Fitting a nanobody to a TetR family regulator

How can a binder cover a helical surface where acidic and basic side chains lie among greasy ones? Charged groups need partners to repay the water they lose, while nonpolar patches need a close fit. Here the target is a TetR family transcriptional regulator from Myxococcota, and the binder is a nanobody.

Target sequence: MYEHFGGKEGLYAVVVDREMDYVVRRIAEAIGSGTPRERVEHASLAFLTYVRDHPDGFAVLSQDSPVTSTHGRMSSLLNDLAERVGHVFVEALREAGYDTKAAPIYAHALVGMVTFVGKWWTDARSPRIEEVAKHMSALAWMGLRHLPKQPKLGSGRA

Starting nanobody: QVQLAETGGGLVQPGGARTLSCAASESVRNIYFMGWYRQAPGKPRELVAEIGRYGSAIYGDSLKGRFTISRDNAANTVNLQMNNLAPEDTALYYCNAKTIRDLGVLNYWGQGTQVTVSS

A model of the two together, with the target as the first chain:
Amino acid sequence: MYEHFGGKEGLYAVVVDREMDYVVRRIAEAIGSGTPRERVEHASLAFLTYVRDHPDGFAVLSQDSPVTSTHGRMSSLLNDLAERVGHVFVEALREAGYDTKAAPIYAHALVGMVTFVGKWWTDARSPRIEEVAKHMSALAWMGLRHLPKQPKLGSGRA
Amino acid sequence: QVQLAETGGGLVQPGGARTLSCAASESVRNIYFMGWYRQAPGKPRELVAEIGRYGSAIYGDSLKGRFTISRDNAANTVNLQMNNLAPEDTALYYCNAKTIRDLGVLNYWGQGTQVTVSS
């Protein structure tokens, strides 16, 4: 087995690629319809469902690997997902009159938040992932609804 | 807009082999899922094979072992190698591409290429 796949590292790379394609497919199906808020909720739930139902796959996908072609594979997956979820934020920002160039910031923040909560949940196993997804989606959506149109740093109010 | 063009169809003898190719107007490595579906007269369209962006493949239940899907980044095609063809494989074969957009998955279809396995 190992010699056929280039040893232990080759076998891990095959499994990692399979898990990445699986996750992308689940997210793509989950964001297929609905309002922007519904699509964020469905994507969050789909990712957490993956974590619950494929814990070994998630562990392998999350593991740091010295394999050259798989270095940062989780990071590559998360960037890929953030790019696709970013289109939901482009629409929401445009409707609200915001600069749509901020959409990647919010998409990466959501993907990072869901991923980190997912890792925590693998140990906690509570509450149910549906409840977790609802709270995370609500947090993200309430944050979006209260953004200033032109966020500023250090405006002199300190 | 992804445009897809199939080639490689035609008449083939039972037990024969054939390779179908699908060229895309965008780089195939940037398309999340590409694959092949087929439809015989009077039957619903069915999945033959699909390959993901990261290289994993899924096959229709009755097709394992005879058909192989692959991505050729240099030629910018997705290819279906079909071996040991039988009359029940006679169908119109469609290339499909799935992209992820702000409203979810968008499907693009080629016009199809006919594969006919003679009796």
């Amino acid at each position: 087995m190992y010699e056929h796949f280039g040893g232990k590292e080759g076998l891990y790379a095959v499994v990692v690629d399979r898990e990445m394609d699986y996750v992308v497919r689940r997210i793509a199906e989950a964001i297929g319809s609905g309002t922007p808020r519904e699509r964020v909720e469905h994507a969050s739930l789909a990712f957490l469902t993956y974590v619950r139902d494929h814990p070994d796959g998630f562990a392998v996908l999350s593991q740091d690997s010295p394999v050259t072609s798989t270095h940062g594979r989780m990071s590559s997956l998360l960037n890929d997902l953030a790019e696709r979820v970013g289109h939901v934020f482009v629409e929401a920002l445009r409707e609200a009159g915001y600069d749509t160039k901020a959409a990647p910031i919010y998409a990466h923040a959501l993907v990072g938040m869901v991923t980190f909560v997912g890792k925590w949940w693998t140990d906690a196993r509570s509450p149910r992932i549906e409840e977790v997804a609802k709270h995370m989606s609500a947090l993200a959506w309430m944050g979006l609804r209260h953004l200033p149109k032109q966020p500023k740093l250090g405006s002199g109010r300190a | 807009q992804v445009q897809l063009a199939e080639t490689g169809g035609g008449l083939v003898q039972p037990g024969g082999a054939r390779t179908l190719s699908c060229a895309a107007s965008e780089s195939v490595r940037n398309i999340y899922f590409m694959g092949w579906y087929r439809q015989a007269p009077g039957k619903p369209r069915e999945l033959v094979a699909e390959i993901g962006r990261y290289g994993s493949a899924i096959y229709g239940d009755s097709l394992k072992g005879r058909f192989t899907i692959s991505r050729d980044n240099a030629a910018n095609t997705v290819n279906l190698q079909m071996n040991n063809l039988a009359p029940e494989d006679t169908a119109l074969y469609y290339c499909n591409a799935k992209t992820i957009r702000d409203l979810g998955v968008l499907n693009y279809w080629g016009q199809g290429t006919q594969v006919t396995v003679s009796s």

Every structure and outcome here comes from computer prediction, and none from a measurement. Residues are numbered sequentially along each chain, not by an antibody scheme. Replacements are always in the binder, whose recognition loops are CDR1, CDR2 and CDR3. Each mutant is compared with the template, the best design so far, beginning with the starting nanobody.

1. Problem: Arg29 in CDR1 has no steady contact, and Val105 in CDR3 rests on target Ala28. Does R29Y/V105E leave predicted binding better or worse? Solution: Far worse, with no reliable placement on the target. Glutamate may suit the small nonpolar alanine poorly, though the two replacements cannot be judged separately.

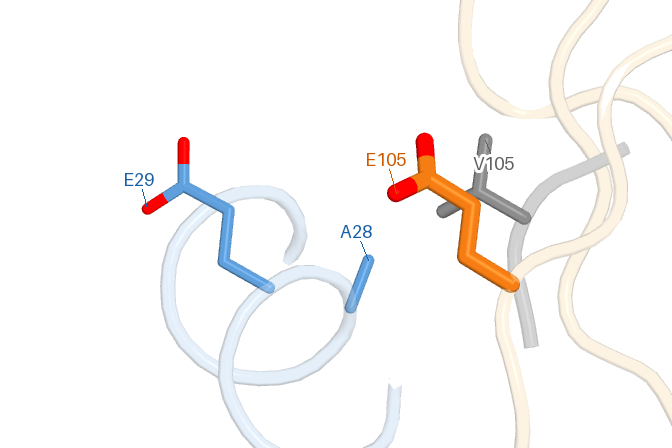
V105E near target Ala28 and Glu29, with the old side chain gray, the new one orange and target residues blue. Throughout, dashed lines are the polar contacts of just the one model drawn; the description keeps to bonds found in a majority of the models.

2. Problem: Gly52 in CDR2 grazes target Asp21, and Val105 lies against target Ala28. After G52R/V105S, is the binder expected to bind more or less avidly? Solution: Much less avidly, it seems, and its position becomes uncertain. Arginine may crowd a spot that glycine fits, or serine may give up useful nonpolar contact.

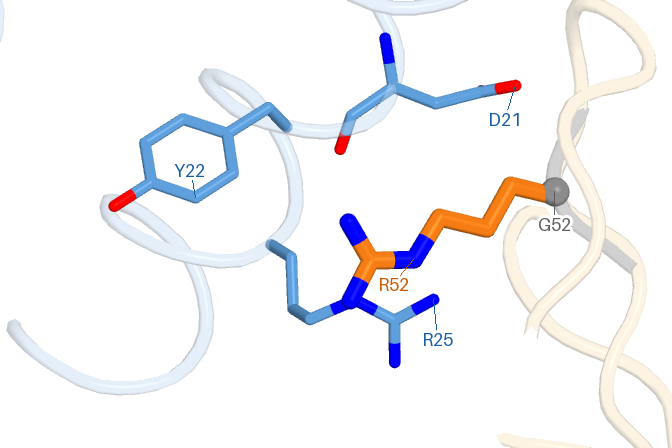
G52R with target Asp21, Tyr22 and Arg25.

3. Problem: In CDR2, Tyr54 packs against target Asp17, Met20 and Asp21, hydrogen-bonding to Asp80 and, through backbone, to Asp21. Binder Ile58 brushes target Arg25, and Leu103 in CDR3 skims target Ile31, Gly32, Ser33 and Arg39. Say whether Y54H/I58V/L103P raises predicted binding. Solution: It doesn't; it lowers it sharply, leaving no credible complex. Histidine's shorter reach or proline's constraint on CDR3 could be responsible.

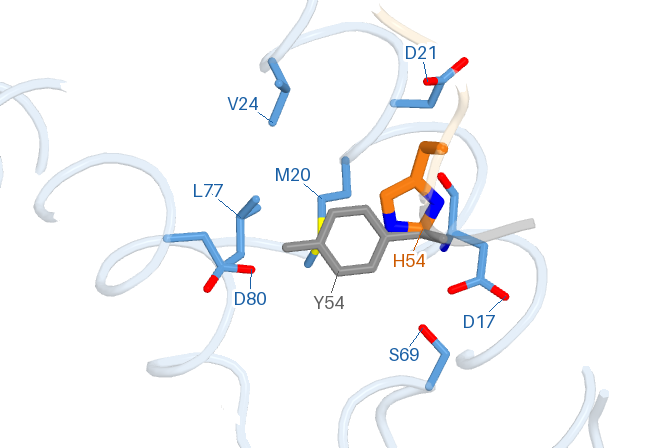
Y54H among target Asp17, Met20, Asp21 and Asp80.

4. Problem: Leu106 in CDR3 makes no lasting contact. Does L106E improve the modelled fit to the target? Solution: Yes, predicted binding improves, and this mutant becomes the template. Glu106 has no steady partner either, but binder Leu103 now packs against target Ile31, Val40 and Val85. Binder Tyr32 and Tyr54 lose hydrogen bonds to target Arg84 and Asp80 respectively, and binder Ile100 leaves target Ala28. The benefit appears indirect, perhaps a resettling of CDR3.

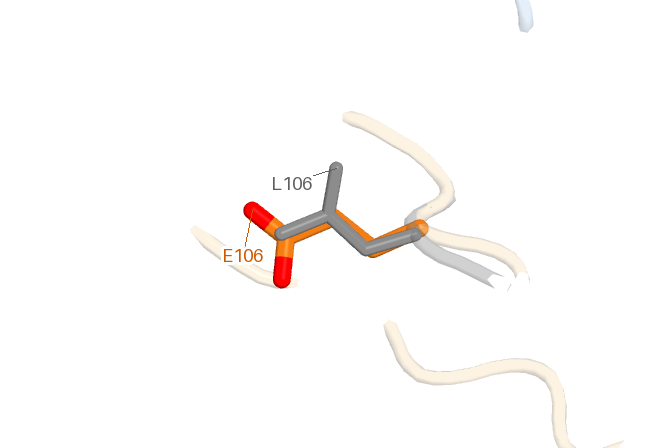
L106E, with no target residue near enough to draw.

5. Problem: Gly52 lightly touches target Asp21 and Arg25, while Leu103 nestles among target Ile31, Arg39, Val40 and Val85. Is predicted binding gained or reduced with G52I/L103I? Solution: Greatly reduced, and no dependable arrangement emerges. Position 52 may again lack room, or isoleucine's branch near the backbone may fit badly at 103.

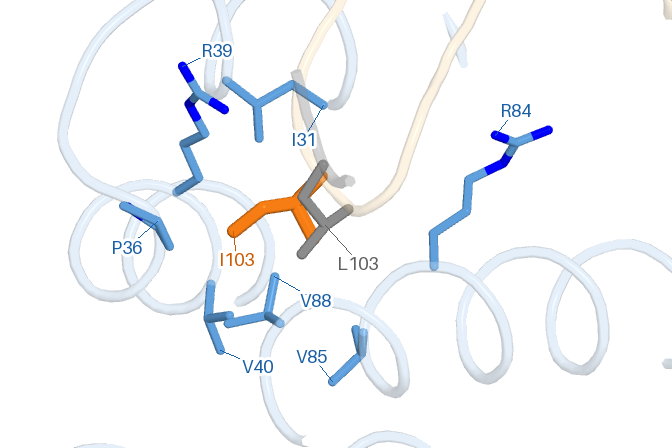
L103I with target Ile31, Arg39, Val40 and Val85.

6. Problem: Gly104 in CDR3 just reaches target Ile31 and Arg39. In what direction, if any, would G104P move predicted binding? Solution: Steeply downward, with the binder no longer reliably placed. Proline restricts the backbone and removes its amide hydrogen, which probably disturbs the loop beside Leu103.

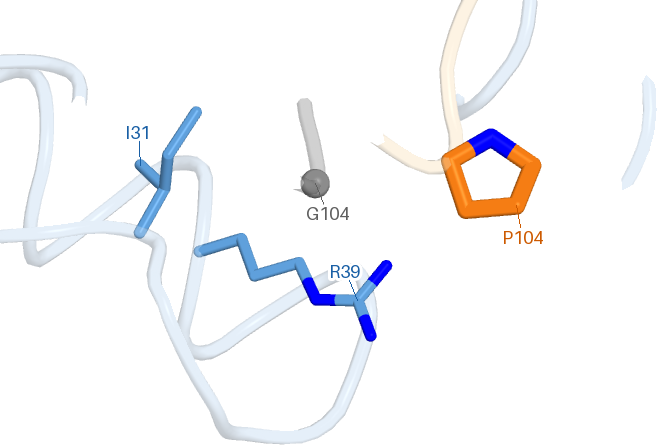
G104P beside target Ile31 and Arg39.

7. Problem: Ile100 in CDR3 packs against target Arg84 and shares a backbone hydrogen bond with it. Does I100T leave modelled binding better or worse? Solution: Far worse, with no convincing bound structure. Threonine keeps the branching but is smaller and more polar, suggesting that nonpolar bulk matters here, perhaps against the hydrocarbon stem of the arginine.

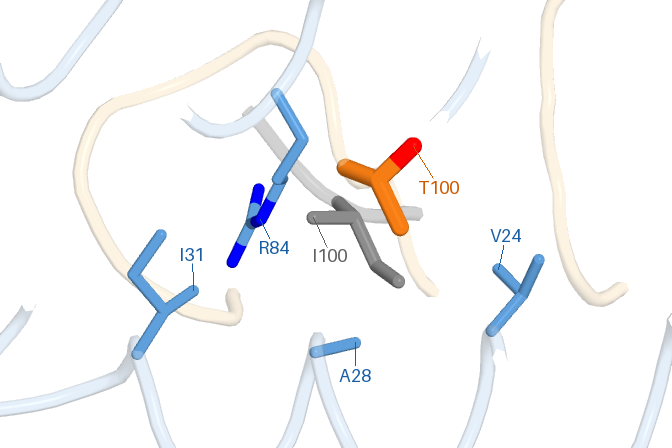
I100T with target Val24, Ala28, Ile31 and Arg84.

8. Problem: Asn30 in CDR1 has no steady partner, and Gly104 grazes target Ile31 and Arg39. After N30W/G104R, is binding predicted to be more or less avid? Solution: Much more avid, it seems, and both replacements enter the template. Trp30 lies against target Glu83, Arg84 and His87, while Arg104 packs against target Arg39 despite their like charges. Binder Asp102 gains a salt bridge to that Arg39, and binder Tyr54 regains its bond to target Asp80. However, binder Leu103 leaves target Ile31, and binder Arg53 nears the like charge of target Arg84. The added packing and salt bridge may outweigh these costs, but neither replacement can claim the credit alone.

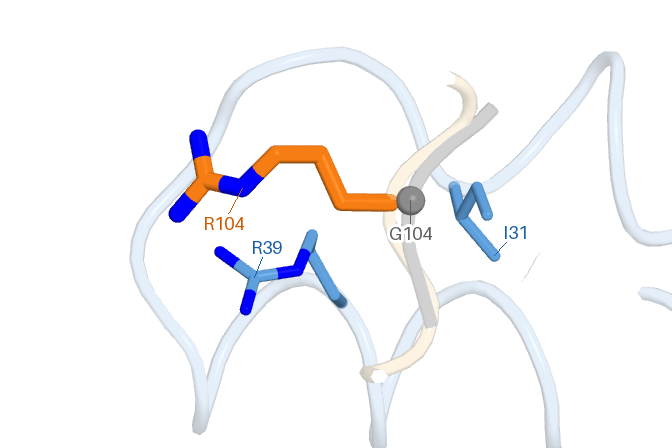
G104R beside target Ile31 and Arg39.

9. Problem: Tyr54 covers target Asp17, Met20, Asp21 and Leu77 and bonds to Asp80. Both it and binder Gly55 make backbone hydrogen bonds with target Asp21. Say whether Y54S/G55P raises computed binding. Solution: It doesn't; binding falls a long way, and the placement becomes doubtful. Serine removes the broad ring and proline cannot donate a backbone hydrogen bond, so either could undermine CDR2.

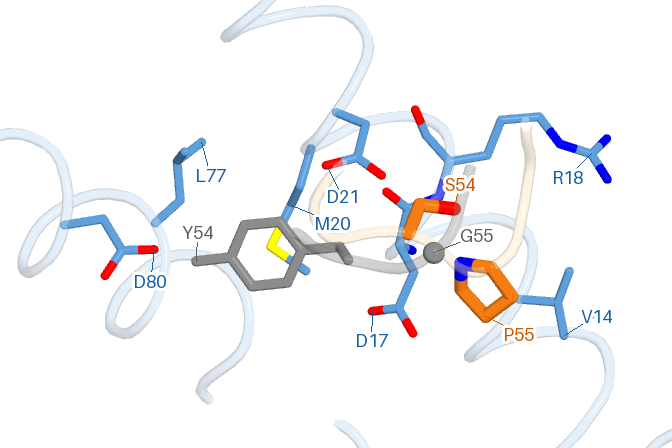
Y54S/G55P with target Asp17, Met20, Asp21, Leu77 and Asp80.

10. Problem: Trp30 rests on target Glu83, Arg84 and His87. Does W30I improve the predicted fit at the interface? Solution: No, binding looks about unchanged, and the template stays. Ile30 only brushes target Arg84, so the tryptophan's packing appears dispensable. This hints that G104R mattered more in mutant 8.

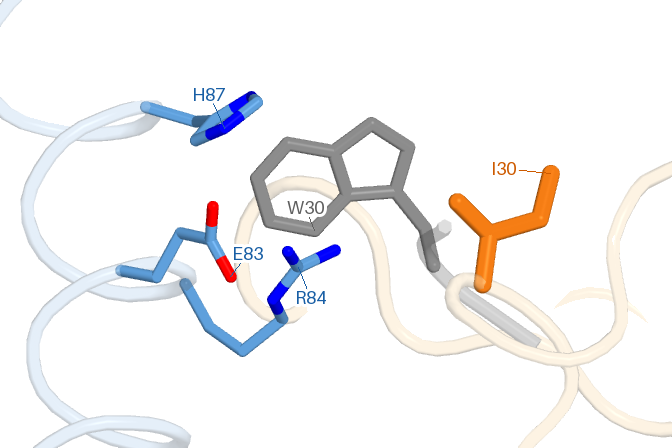
W30I facing target Glu83, Arg84 and His87.

11. Problem: Trp30 contacts target Glu83, Arg84 and His87, Arg101 in CDR3 skims the last two, and Val105 packs against target Ala28 and Ile31. Is modelled binding gained or reduced with W30Q/R101N/V105D? Solution: Heavily reduced, with no trustworthy complex. Since the tryptophan seems dispensable, suspicion falls on CDR3, especially the charge placed against nonpolar neighbours at 105, though nothing isolates it.

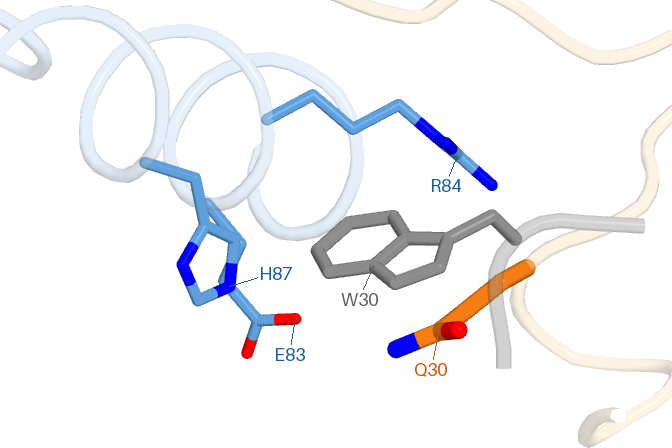
W30Q facing target Glu83, Arg84 and His87.

12. Problem: Ser56 in CDR2 sits against target Arg18 and Asp21, with a backbone hydrogen bond to the latter. Leu103 packs among target Arg39, Val40, Val85 and Val88, with a backbone bond to Arg39. Which way, if any, would S56R/L103Y move expected binding? Solution: Far downward, and no clear binding position remains. Both side chains grow and may overfill their sites, and the new arginine could also repel target Arg18.

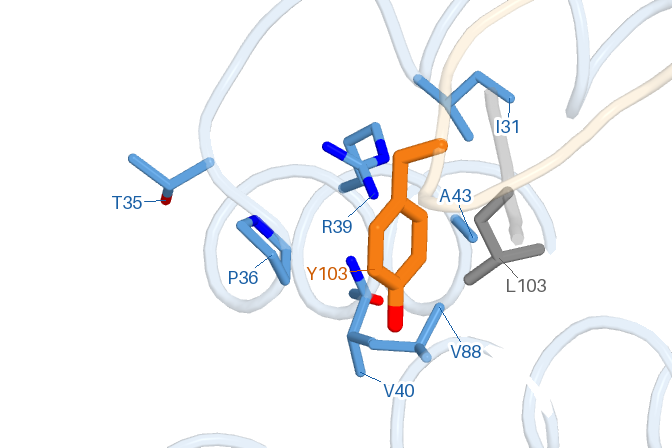
L103Y with target Ile31, Arg39, Val40, Ala43 and Val88.

13. Problem: Trp30 lies on target Glu83, Arg84 and His87, and Tyr32 in CDR1 on target Val24 and Arg84. Arg53 in CDR2 makes a backbone bond with target Asp21 and a salt bridge with Asp80, close to the positive Arg84. Does W30N/Y32F/R53K leave predicted binding better or worse? Solution: Better, and this becomes the template. The restored Asn30 makes a backbone hydrogen bond with target Arg84, and Phe32 adds packing against target Asp80. Lys53 keeps both of arginine's bonds and packs against Asp80, without the close approach to Arg84. Binder Leu103 also gains contact with target Arg84. Eased repulsion and closer packing are plausible reasons, but the individual contributions are unknown.

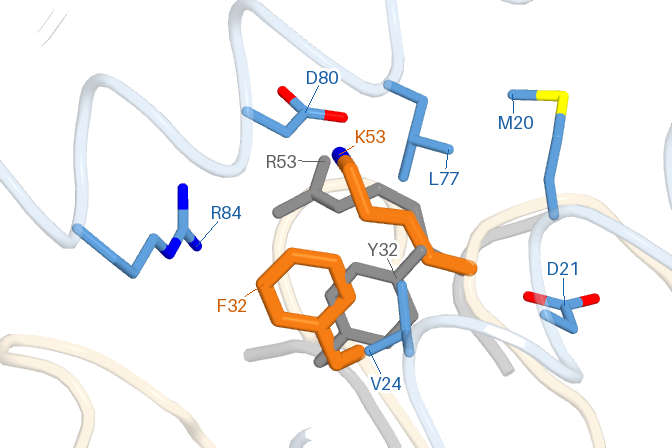
Y32F/R53K with target Asp21, Val24, Asp80 and Arg84.

14. Problem: Ile100 still meets target Arg84 through packing and a backbone hydrogen bond. After I100L, should the modelled binder bind more or less avidly? Solution: Apparently neither; binding looks about equal, so the template keeps isoleucine. Leucine preserves both interactions. Taken with I100T, this suggests that size and nonpolar character count for more than branching here.

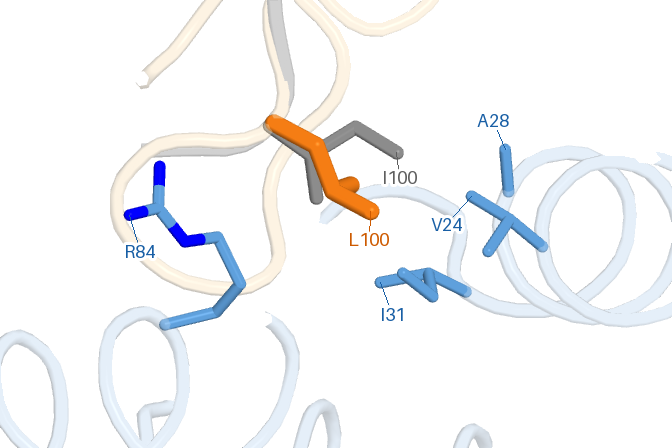
I100L with target Val24, Ala28, Ile31 and Arg84.

15. Problem: Tyr54 spans target Asp17, Met20, Asp21 and Leu77 and bonds to Asp21 and Asp80. Ser56 touches target Arg18 and hydrogen-bonds to Asp21, while Arg101 has a backbone bond with target His87. Say whether Y54F/S56P/R101Y raises predicted binding. Solution: It doesn't; it lowers it severely, and the binder finds no secure position. Losing hydrogen-bond donors at 54 and 56 may leave the target's aspartates unsatisfied, although R101Y could contribute.

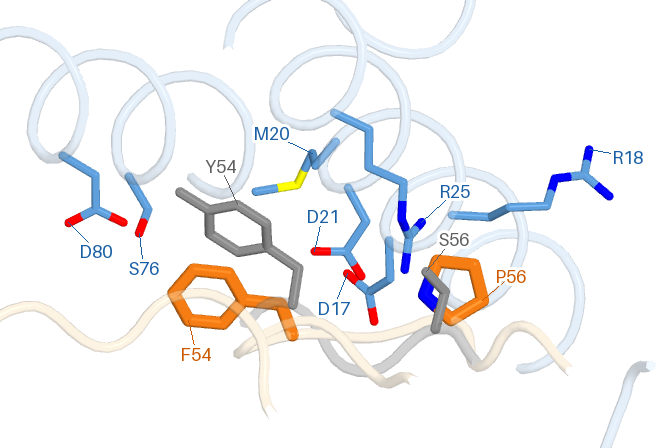
Y54F/S56P with target Asp17, Arg18, Met20, Asp21 and Asp80.

16. Problem: Leu103 is surrounded by target Arg39, Val40, Ala43, Arg84 and Val88. Does L103E improve the computed complementarity? Solution: No, predicted binding worsens greatly, with no reliable model of the complex. Despite the two arginines, the pocket is largely nonpolar, and burying a carboxylate there probably costs more than any charge pairing returns.

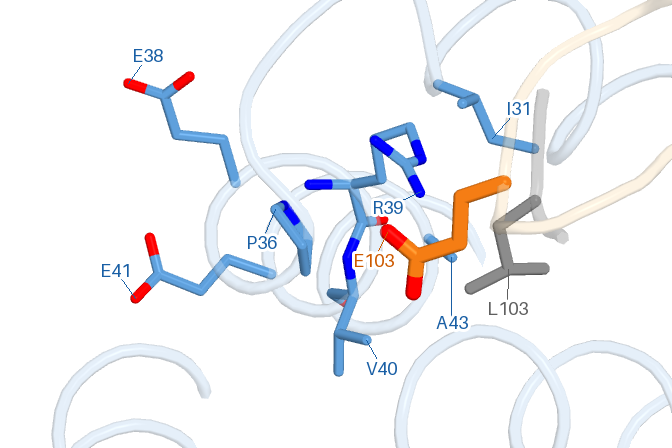
L103E with target Arg39, Val40 and Ala43.

17. Problem: Phe33 in CDR1 packs against target Val24 and Arg25. Tyr54 occupies its site by target Asp17, Met20, Asp21, Leu77 and Asp80, and Arg101 makes its backbone bond with target His87. Is predicted binding gained or reduced with F33E/Y54D/R101Y? Solution: Much reduced, and the docking is uncertain. Two contacting rings disappear and a negative charge lands among the target's aspartates, any of which could hurt.

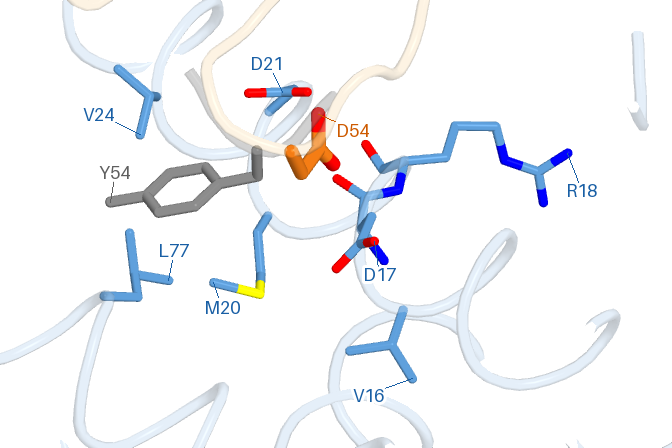
Y54D with target Asp17, Met20, Asp21 and Leu77.

18. Problem: Glu50 in CDR2 forms a salt bridge with target Arg25. In what direction, if any, would E50R move modelled binding? Solution: Sharply downward, leaving no well-defined complex. The likely reason is that an attractive pair becomes two positive charges facing each other.

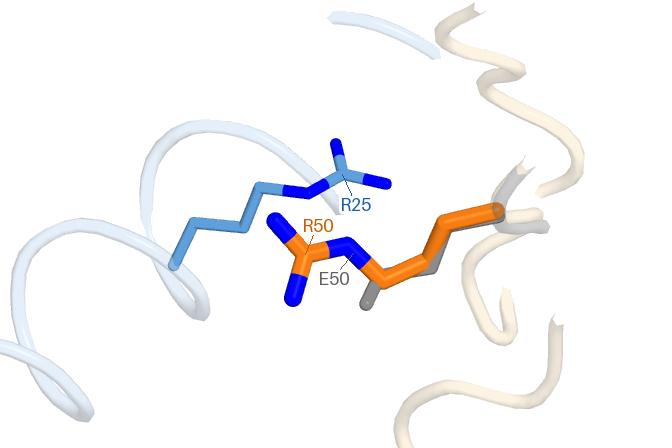
E50R opposite target Arg25.

The best design is mutant 13, which differs from the start by Y32F/R53K/G104R/L106E and is predicted to bind far better, with a confidently modelled interface.

Final nanobody: QVQLAETGGGLVQPGGARTLSCAASESVRNIFFMGWYRQAPGKPRELVAEIGKYGSAIYGDSLKGRFTISRDNAANTVNLQMNNLAPEDTALYYCNAKTIRDLRVENYWGQGTQVTVSS

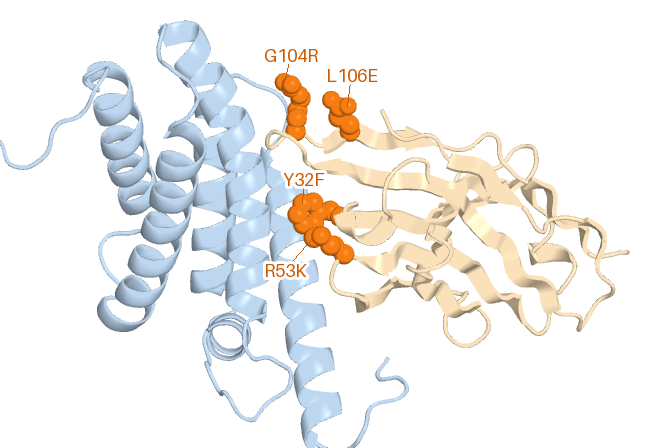
The final complex, with the target pale blue, the binder pale orange and side chains that differ from the start as orange spheres.

What does this target want? In CDR2, the predictions favor an acid at 50 for target Arg25 and a base at 53 for target Asp80, with lysine in the best design. They also favor keeping Tyr54, Gly55 and Ser56 around target Asp21, although these were only changed in combinations. In CDR1, rings at 32 and 33 cover target Val24, while position 30 accepts quite different side chains.

In CDR3, the predictions favor isoleucine or leucine at 100 against target Arg84, leucine at 103 in the pocket by target Val40 and Val88, and, less certainly, valine at 105 on target Ala28. Binder Asp102 and Arg104 engage target Arg39, and glutamate at 106 seems to help indirectly.

The predictions argue against a positive charge at 50, threonine at 100, an acid at 103 and proline at 104. On evidence from combined replacements only, they also discourage bulk at 52, proline at 55 or 56, and polar side chains at 105.